Scientist: The target is a fumarylacetoacetase-like C-terminal domain-containing protein: MLQRPSKIVCVGRNYAAHAAELNNPIPSEPLLFIKPPSSWAVLPKIAIPTQQGACHHELEIAVRIAQPLRRATLREAREAIDAAALALDLTLRDVQDKLKQQGQPWERAKAFDGACVMAPWMEFSNLDVQLEQVQQSTFVLRRNGVEQQRGDARQMLMPIAELVAHISHVFSLEAGDVILTGTPAGVGPLTPRDMLELEWQIGSHSEKWSGQVIKND

The starting binder is a nanobody, numbered sequentially rather than by an antibody scheme: QVQLVESGGGVVQPGRSLRLSCAASGFPFYYFMMGWYRQAPGKQRELVASILRFLNETNYADSVKGRFTISRDNSKNTMYLQMNSLKPEDTAVYYCARSARPGSSLTEDYAYWGQGTQVTVSS

A model of the two together, with the target as the first chain:
């Protein structure tokens, strides 16, 4: 079994088009929430609850923290990012909508078992060059061969290194912790047996990974 | 509508202080790099100071280091420039500036600008 991070820190509404598609305002500062280690999962299995309303995909870039960070400068944050991957921020959307309406915490919608599904890590050998390539990358989710989400990391409201630095002023980050950096527009429901394809264009490279949605009841 | 409204300019004697304010509206202030530029008569506009979005990481022109302090209050959507020990060379129109996009730097050609506020340092 791969080692789990001590926490997965997530940001909501880091792409304007995604905020708009759900009729959400852009927050005055980043919306942060945490998924626990029990949410950690890896492709090719995409296990979803089927008895708690719609479960949506949210395709995101994830980054790994290589060393402890607390109240980091921008430079310290850049130096601590040693890997990136595509990930799914699985969300019980109907549950989340009720929680938002009631002003309640999001854990029941965001922190369920298997709610963070990882593609393989791209480990950085040249941190500055590869982080910049990730920050300029594009990424796509297809469901059953049909494009659902298309992200352009240049459209992040808060760029990756600044987001990591910001988060370190809110939470101490430990080595191995993971940051999910937000999802673009096009979120939508999953059904058991759906085939997902994640595609990432970084510099001159293109990579693809696949997974199948299964029940997690 | 994006709006940047400068205030606090005026005429002062050398060695005195002024505090400039820039009230921002029409965009999510927290996500943008902000800065002050100035333009003296017959000269090109130059960066005076900039401040990164949320980290309060600042940068200053050499000519103002140690005398000027940039700050921002994200809860009030306002940026400030405290100008101490003013010199005649500081005489200029001072402009509030915002980066072109969230996450971009002020070194891009297309920043948003305010109308400017005149600072005159003379005896």
């Amino acid at each position: 079994m791969l080692q789990r991070p001590s926490k997965i820190v997530c940001v909501g509404r880091n792409y304007a088009a995604h905020a708009a598609e759900l009729n959400n305002p852009i927050p005055s500062e980043p919306l942060l929430f945490i998924k626990p280690p029990s949410s950690w999962a890896v492709l090719p299995k995409i296990a979803i609850p089927t008895q708690q309303g719609a479960c949506h995909h949210e395709l995101e870039i994830a980054v790994r923290i290589a060393q402890p960070l607390r109240r980091a400068t921008l430079r310290e944050a850049r130096e601590a990012i040693d890997a990136a991957a595509l990930a799914l921020d699985l969300t019980l959307r109907d549950v989340q909508d009720k929680l938002k309406q009631q002003g309640q915490p999001w854990e029941r919608a965001k922190a369920f078992d298997g709610a963070c599904v990882m593609a393989p890590w791209m480990e950085f050998s040249n941190l500055d060059v590869q982080l910049e390539q990730v920050q300029q990358s594009t990424f796509v989710l297809r469901r059953n061969g049909v494009e659902q989400q298309r992200g352009d990391a240049r459209q992040m409201l808060m760029p990756i290194a600044e987001l990591v630095a910001h988060i370190s002023h809110v939470f101490s980050l430990e080595a191995g912790d993971v940051i999910l950096t937000g999802t673009p527009a096009g979120v939508g429901p999953l059904t058991p047996r759906d085939m997902l394809e994640l595609e990432w264009q970084i510099g001159s490279h293109s990579e693809k990974w696949s997974g199948q949605v299964i029940k997690n009841d | 509508q994006v709006q940047l409204v400068e205030s606090g300019g005026g005429v002062v004697q050398p060695g005195r202080s002024l505090r400039l304010s820039c009230a921002a509206s029409g965009f999510p202030f927290y996500y943008f790099m902000m800065g002050w530029y100035r333009q003296a008569p017959g000269k090109q506009r130059e960066l005076v100071a900039s401040i990164l979005r949320f980290l309060n990481e600042t940068n200053y022109a050499d000519s103002v280091k140690g005398r000027f302090t940039i700050s921002r209050d994200n809860s009030k959507n306002t940026m400030y420039l405290q100008m101490n020990s003013l010199k005649p060379e500081d005489t200029a129109v001072y402009y509030c500036a915002r980066s072109a996009r969230p996450g971009s730097s002020l070194t891009e050609d297309y920043a948003y600008w305010g109308q400017g506020t005149q600072v005159t340092v003379s005896s």

Where do they meet?

Colleague: The target offers a loop from Ile26 to Pro30, a stretch from Leu157 into a helix bearing Glu162, Ala165, His166 and His169, and a patch around Thr73 and Leu74. All structures and outcomes here are computed, not measured.

Scientist: The first round changes glutamate 57 to arginine in CDR2. The glutamate touches target Thr73 and Leu74, hydrogen-bonding to the latter's backbone. Should the variant bind worse?

Colleague: Yes, far worse by prediction, so the start remains the running best. No reliable pose emerges. Arginine reverses the charge and probably cannot replace that bond.

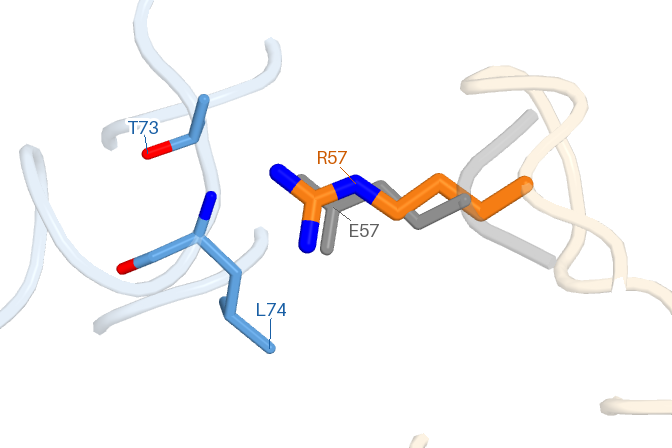
Glutamate 57 to arginine beside target Thr73 and Leu74, with the old side chain gray, the new orange and the target's residues blue. Throughout, dashed lines are the polar contacts of just the one model drawn; the text goes by what most predictions agree on, which may be fewer bonds.

Scientist: Binder Leu55 rests against target Leu74 and Ala165. What does leucine 55 to isoleucine do to affinity?

Colleague: Predicted affinity holds steady, so leucine stays. Isoleucine also reaches target Thr73 and His169, but extra contacts need not bring a gain.

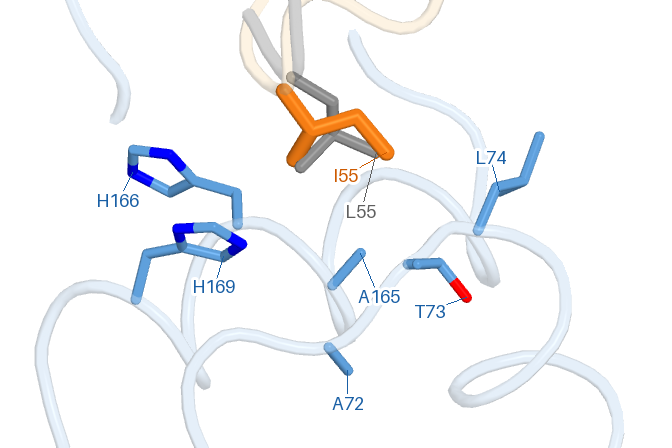
Leucine 55 to isoleucine, with target Thr73, Leu74, Ala165 and His169.

Scientist: Next come tyrosine 30 to phenylalanine and arginine 53 to glycine together. The tyrosine lies along target Ser28, Glu29 and Pro30 and hydrogen-bonds to His166; the arginine forms a salt bridge with target Glu162. Bad news?

Colleague: No, good news: predicted binding rises, and both changes carry forward. Binder Phe30 meets target Glu29, Pro30, Met158 and His166, while the glycine has no stable partner. A nonpolar ring may suit proline and methionine, but neither change can be credited alone.

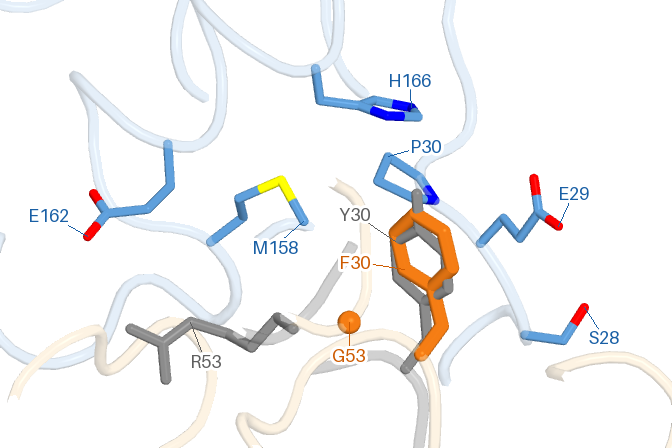
Tyrosine 30 to phenylalanine and arginine 53 to glycine, with target Pro30, Met158, Glu162 and His166.

Scientist: Binder Leu55 now touches target Leu74, Ala165 and His169. With leucine 55 to isoleucine in this background, is the binder less sticky?

Colleague: No, it is predicted to be stickier and becomes the running best. Isoleucine contacts target Thr73, Ala165, His166 and His169, and binder Phe54 gains a backbone hydrogen bond to target His166. The value of this branched shape seems to depend on its neighbours.

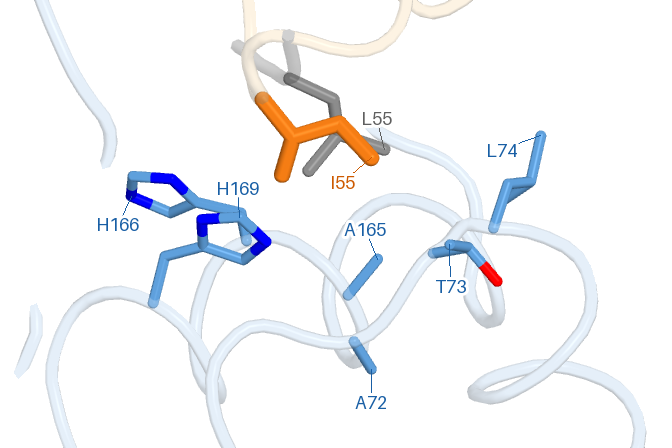
Leucine 55 to isoleucine, with target Thr73, Ala165, His166 and His169.

Scientist: In CDR3, Gly103 grazes target Leu157, Pro159 and Glu162. Does glycine 103 to serine make a better binder?

Colleague: No, a worse one as modelled. Serine only brushes target Pro159 and Glu162, and binder Ser105 loses its hydrogen bond to that glutamate. The loop may need glycine's flexibility.

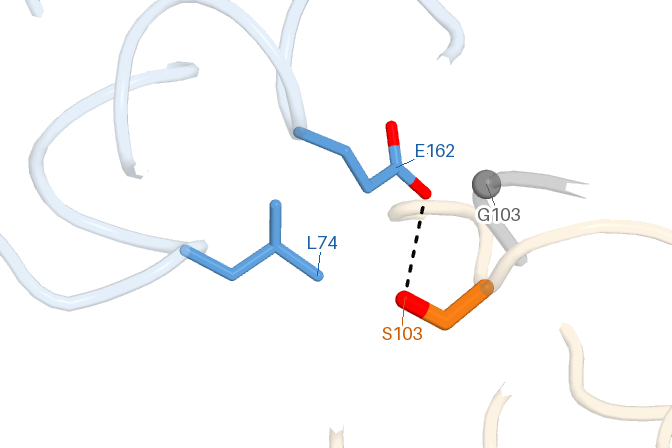
Glycine 103 to serine near target Leu74 and Glu162, with the old binder laid onto the new pose.

Scientist: Binder Gly53 has no lasting target contact. Tell me plainly whether glycine 53 to isoleucine helps or harms.

Colleague: It helps predicted binding and is kept. Isoleucine finds no steady partner either, but binder Leu52 gains contact with target Leu74, and binder Glu57 with target Thr73. Hydrogen bonds from binder Phe54 and Ser105 disappear, so the contacts offer no simple explanation. Perhaps CDR2 settles differently.

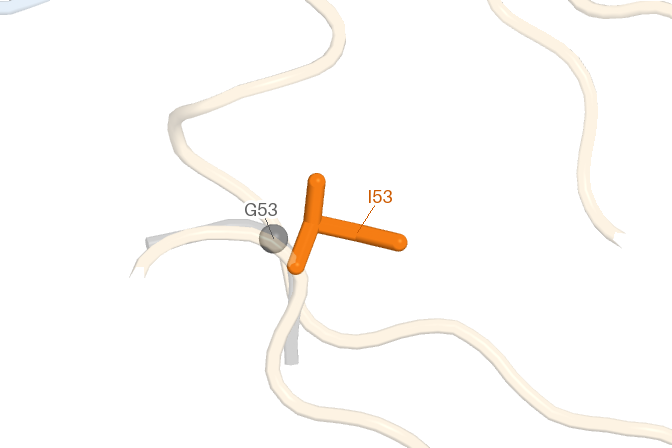
Glycine 53 to isoleucine, with no target residue close enough to draw.

Scientist: Now phenylalanine 30 to leucine with glycine 103 to asparagine. The ring contacts target Glu29, Pro30, Met158 and His166; the glycine skims Pro159 and Glu162. Should this bind worse than the running best?

Colleague: Yes, it is expected to bind far worse. There is no dependable pose. Losing the ring, restricting the loop, or both could be responsible.

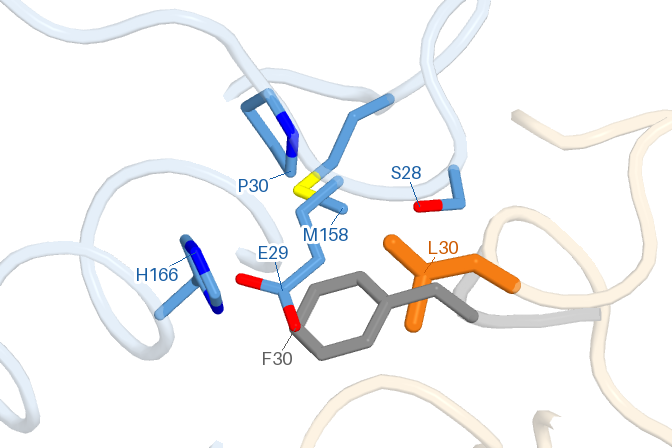
Phenylalanine 30 to leucine, with target Glu29, Pro30, Met158 and His166.

Scientist: Binder Tyr31 hydrogen-bonds to target Pro27's backbone and touches Glu29, Pro30, Leu157 and Met158. What does tyrosine 31 to threonine do?

Colleague: It sharply lowers predicted affinity. Threonine retains only target Met158, and binder Leu52 and Glu57 lose their contacts. It is probably too short to bridge the two target loops.

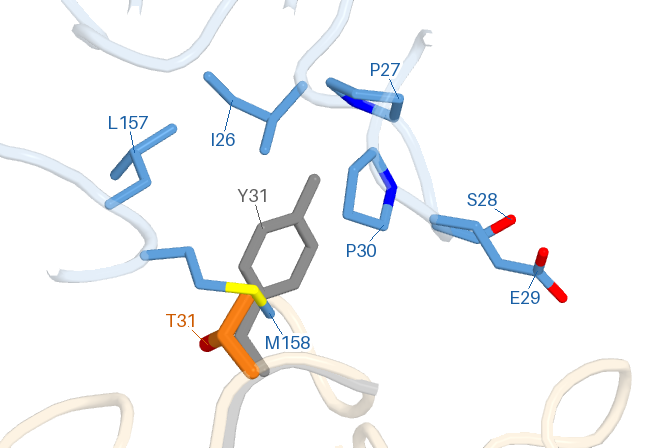
Tyrosine 31 to threonine, with target Pro27, Pro30, Leu157 and Met158.

Scientist: Is tyrosine 31 to aspartate, replacing that same bridging ring, bad news?

Colleague: Yes, computed binding suffers badly, with no trustworthy pose. A short, charged side chain likely fits poorly among nonpolar groups and near target Glu29.

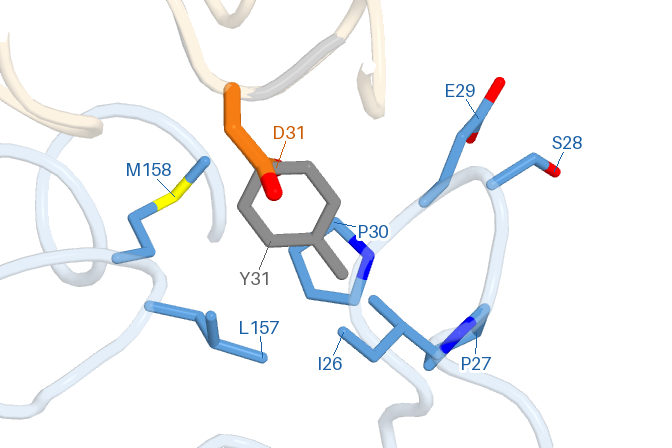
Tyrosine 31 to aspartate, laid onto the earlier design's pose, with target Pro27, Glu29 and Met158.

Scientist: And with tyrosine 31 to serine, between those same loops, is the binder less sticky?

Colleague: Yes, much less, by prediction. Serine hydrogen-bonds to target Leu157's backbone, and new bonds form elsewhere, though binder Glu57 loses its own. Scattered polar contacts apparently cannot replace the ring's packing.

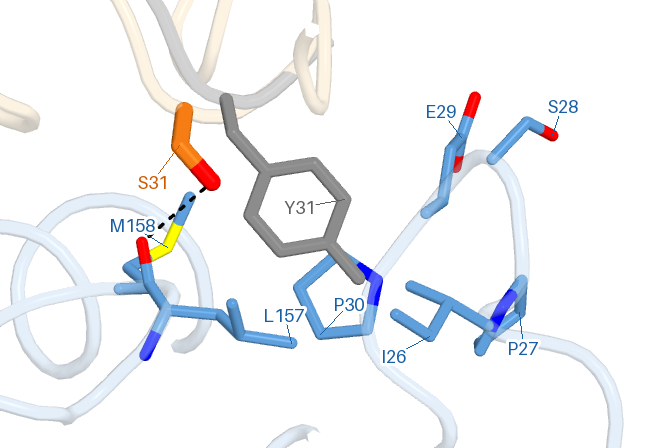
Tyrosine 31 to serine, with target Pro27, Leu157 and Met158.

Scientist: Binder Glu57 touches target Thr73 and bonds to Leu74's backbone. Does glutamate 57 to isoleucine make a better binder?

Colleague: No, a far worse one as computed. Isoleucine merely grazes target Thr73. Its side chain cannot hydrogen-bond, which suggests that bond matters.

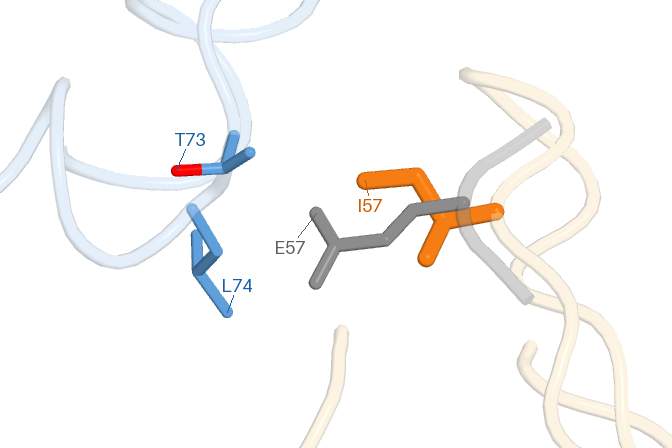
Glutamate 57 to isoleucine, with target Thr73 and Leu74.

Scientist: Binder Phe54 lies against target Met158 and Glu162. Does phenylalanine 54 to tryptophan help or harm?

Colleague: It harms predicted binding, despite adding contact with target His166 and a hydrogen bond to Glu162's backbone. Binder Ile55 loses target Thr73, so the larger ring may displace its neighbour.

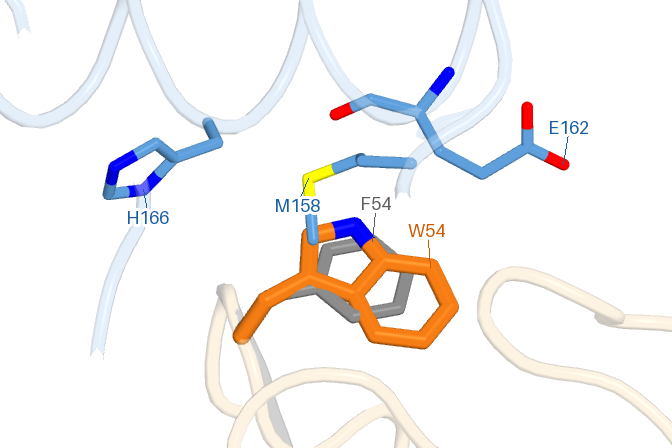
Phenylalanine 54 to tryptophan, with target Met158, Glu162 and His166.

Scientist: Binder Gly103 still skims target Pro159 and Glu162. Should glycine 103 to isoleucine weaken binding?

Colleague: Yes, the prediction is worse than for the running best. The faint contacts are unchanged and don't explain it; backbone freedom may again matter.

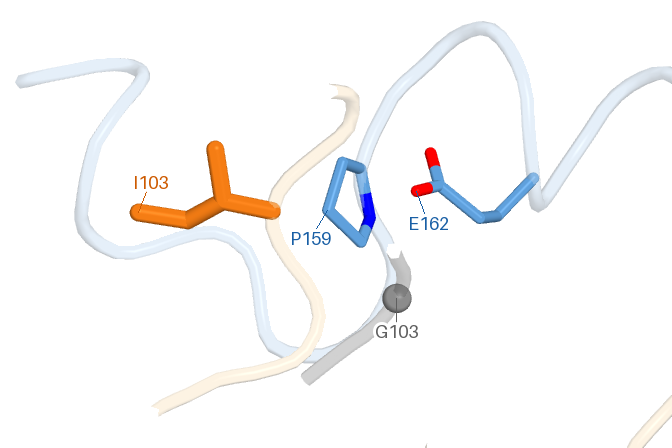
Glycine 103 to isoleucine near target Pro159 and Glu162, with the old binder laid onto the new pose.

Scientist: What does phenylalanine 30 to arginine do, given the ring's contacts with target Glu29, Pro30, Met158 and His166?

Colleague: It greatly lowers modelled affinity. Arginine keeps only target Glu29, forming a salt bridge that apparently cannot repay the lost packing.

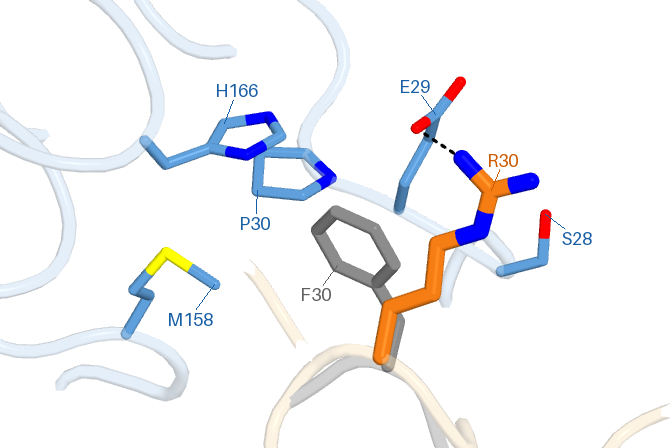
Phenylalanine 30 to arginine, with target Glu29, Pro30, Met158 and His166.

Scientist: Binder Leu52 leans on target Leu74. Is leucine 52 to phenylalanine bad news?

Colleague: Yes, predicted binding suffers. The ring touches the same residue, so the contacts leave the cause unclear.

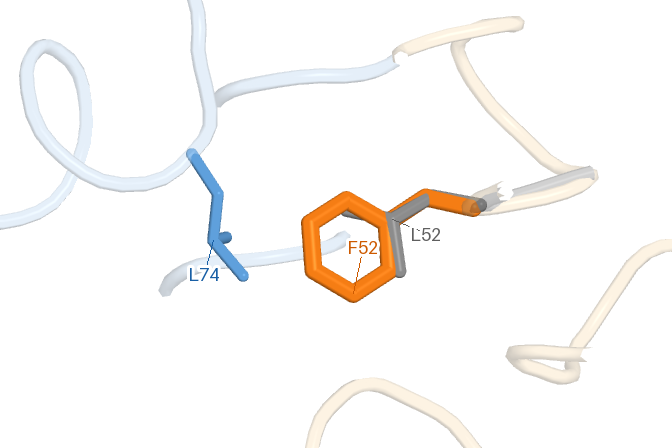
Leucine 52 to phenylalanine, with target Leu74.

Scientist: Consider phenylalanine 30 to tyrosine with glutamate 57 to threonine. The ring spans target Glu29, Pro30, Met158 and His166; the glutamate holds Thr73 and Leu74's backbone. Less sticky?

Colleague: Yes, far less in the prediction. Tyrosine keeps those contacts and hydrogen-bonds to target His166, whereas threonine loses touch with the target. Other changes at 57 make threonine the likelier cause, but this round cannot separate them.

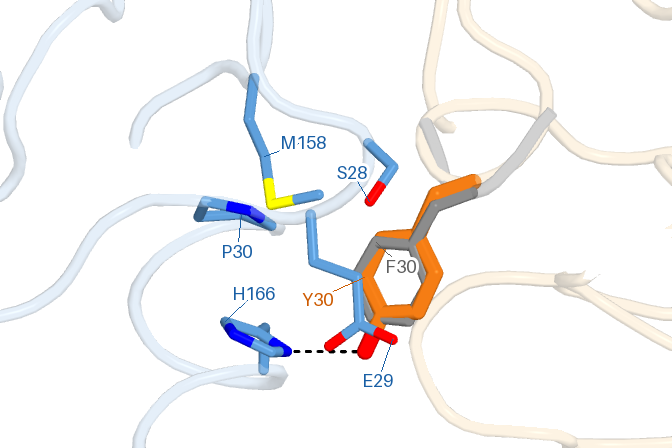
Phenylalanine 30 to tyrosine, with target Glu29, Pro30, Met158 and His166.

Scientist: Does phenylalanine 30 to valine, against that same patch, make a better binder?

Colleague: No, it is predicted to be worse. Valine reaches only target Glu29, and binder Tyr31 loses its bond to target Pro27. Valine is probably too small.

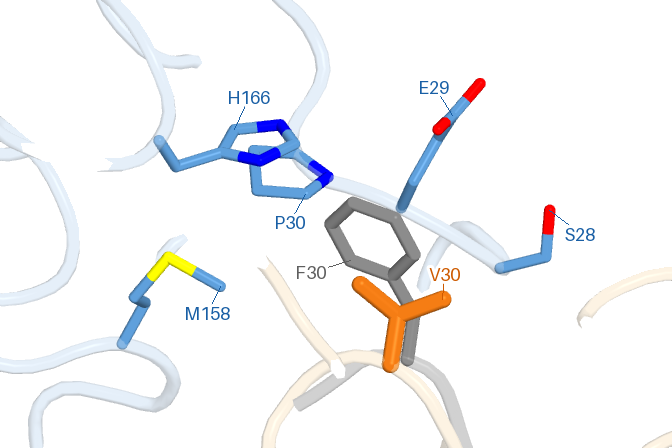
Phenylalanine 30 to valine, with target Glu29, Pro30, Met158 and His166.

Scientist: Which design is best overall?

Colleague: The one combining tyrosine 30 to phenylalanine, arginine 53 to isoleucine and leucine 55 to isoleucine, predicted to bind far better than the start, with a confidently modelled interface: QVQLVESGGGVVQPGRSLRLSCAASGFPFFYFMMGWYRQAPGKQRELVASILIFINETNYADSVKGRFTISRDNSKNTMYLQMNSLKPEDTAVYYCARSARPGSSLTEDYAYWGQGTQVTVSS

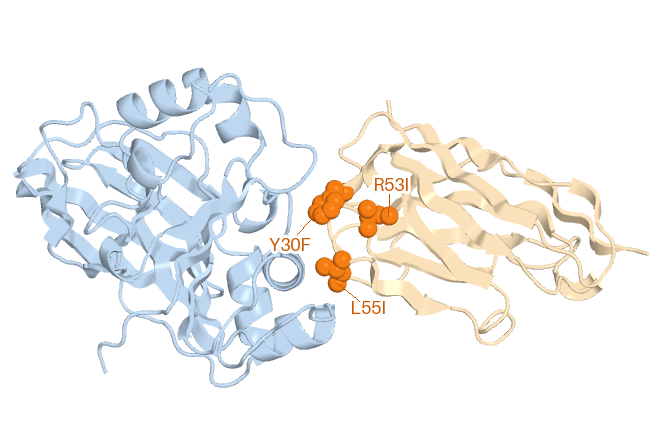
The final complex, with the target pale blue, the binder pale orange and side chains differing from the start as orange spheres.

Scientist: So what does this target want from a binder?

Colleague: In CDR1, the predictions favor aromatic rings, Phe30 and Tyr31, bridging target Pro30 and Met158. In CDR2, they favor nonpolar Leu52, Phe54 and Ile55 across target Leu74 and the helix around Ala165, with the binder's Glu57 hydrogen-bonding to target Leu74's backbone. Isoleucine at binder position 53 and glycine at 103 seem to help indirectly, through loop shape.

They argue against small or charged side chains at binder positions 30 and 31, extra bulk at 52 and 54, and replacing Glu57 or Gly103. Here, a new hydrogen bond or salt bridge is not expected to make up for lost aromatic packing.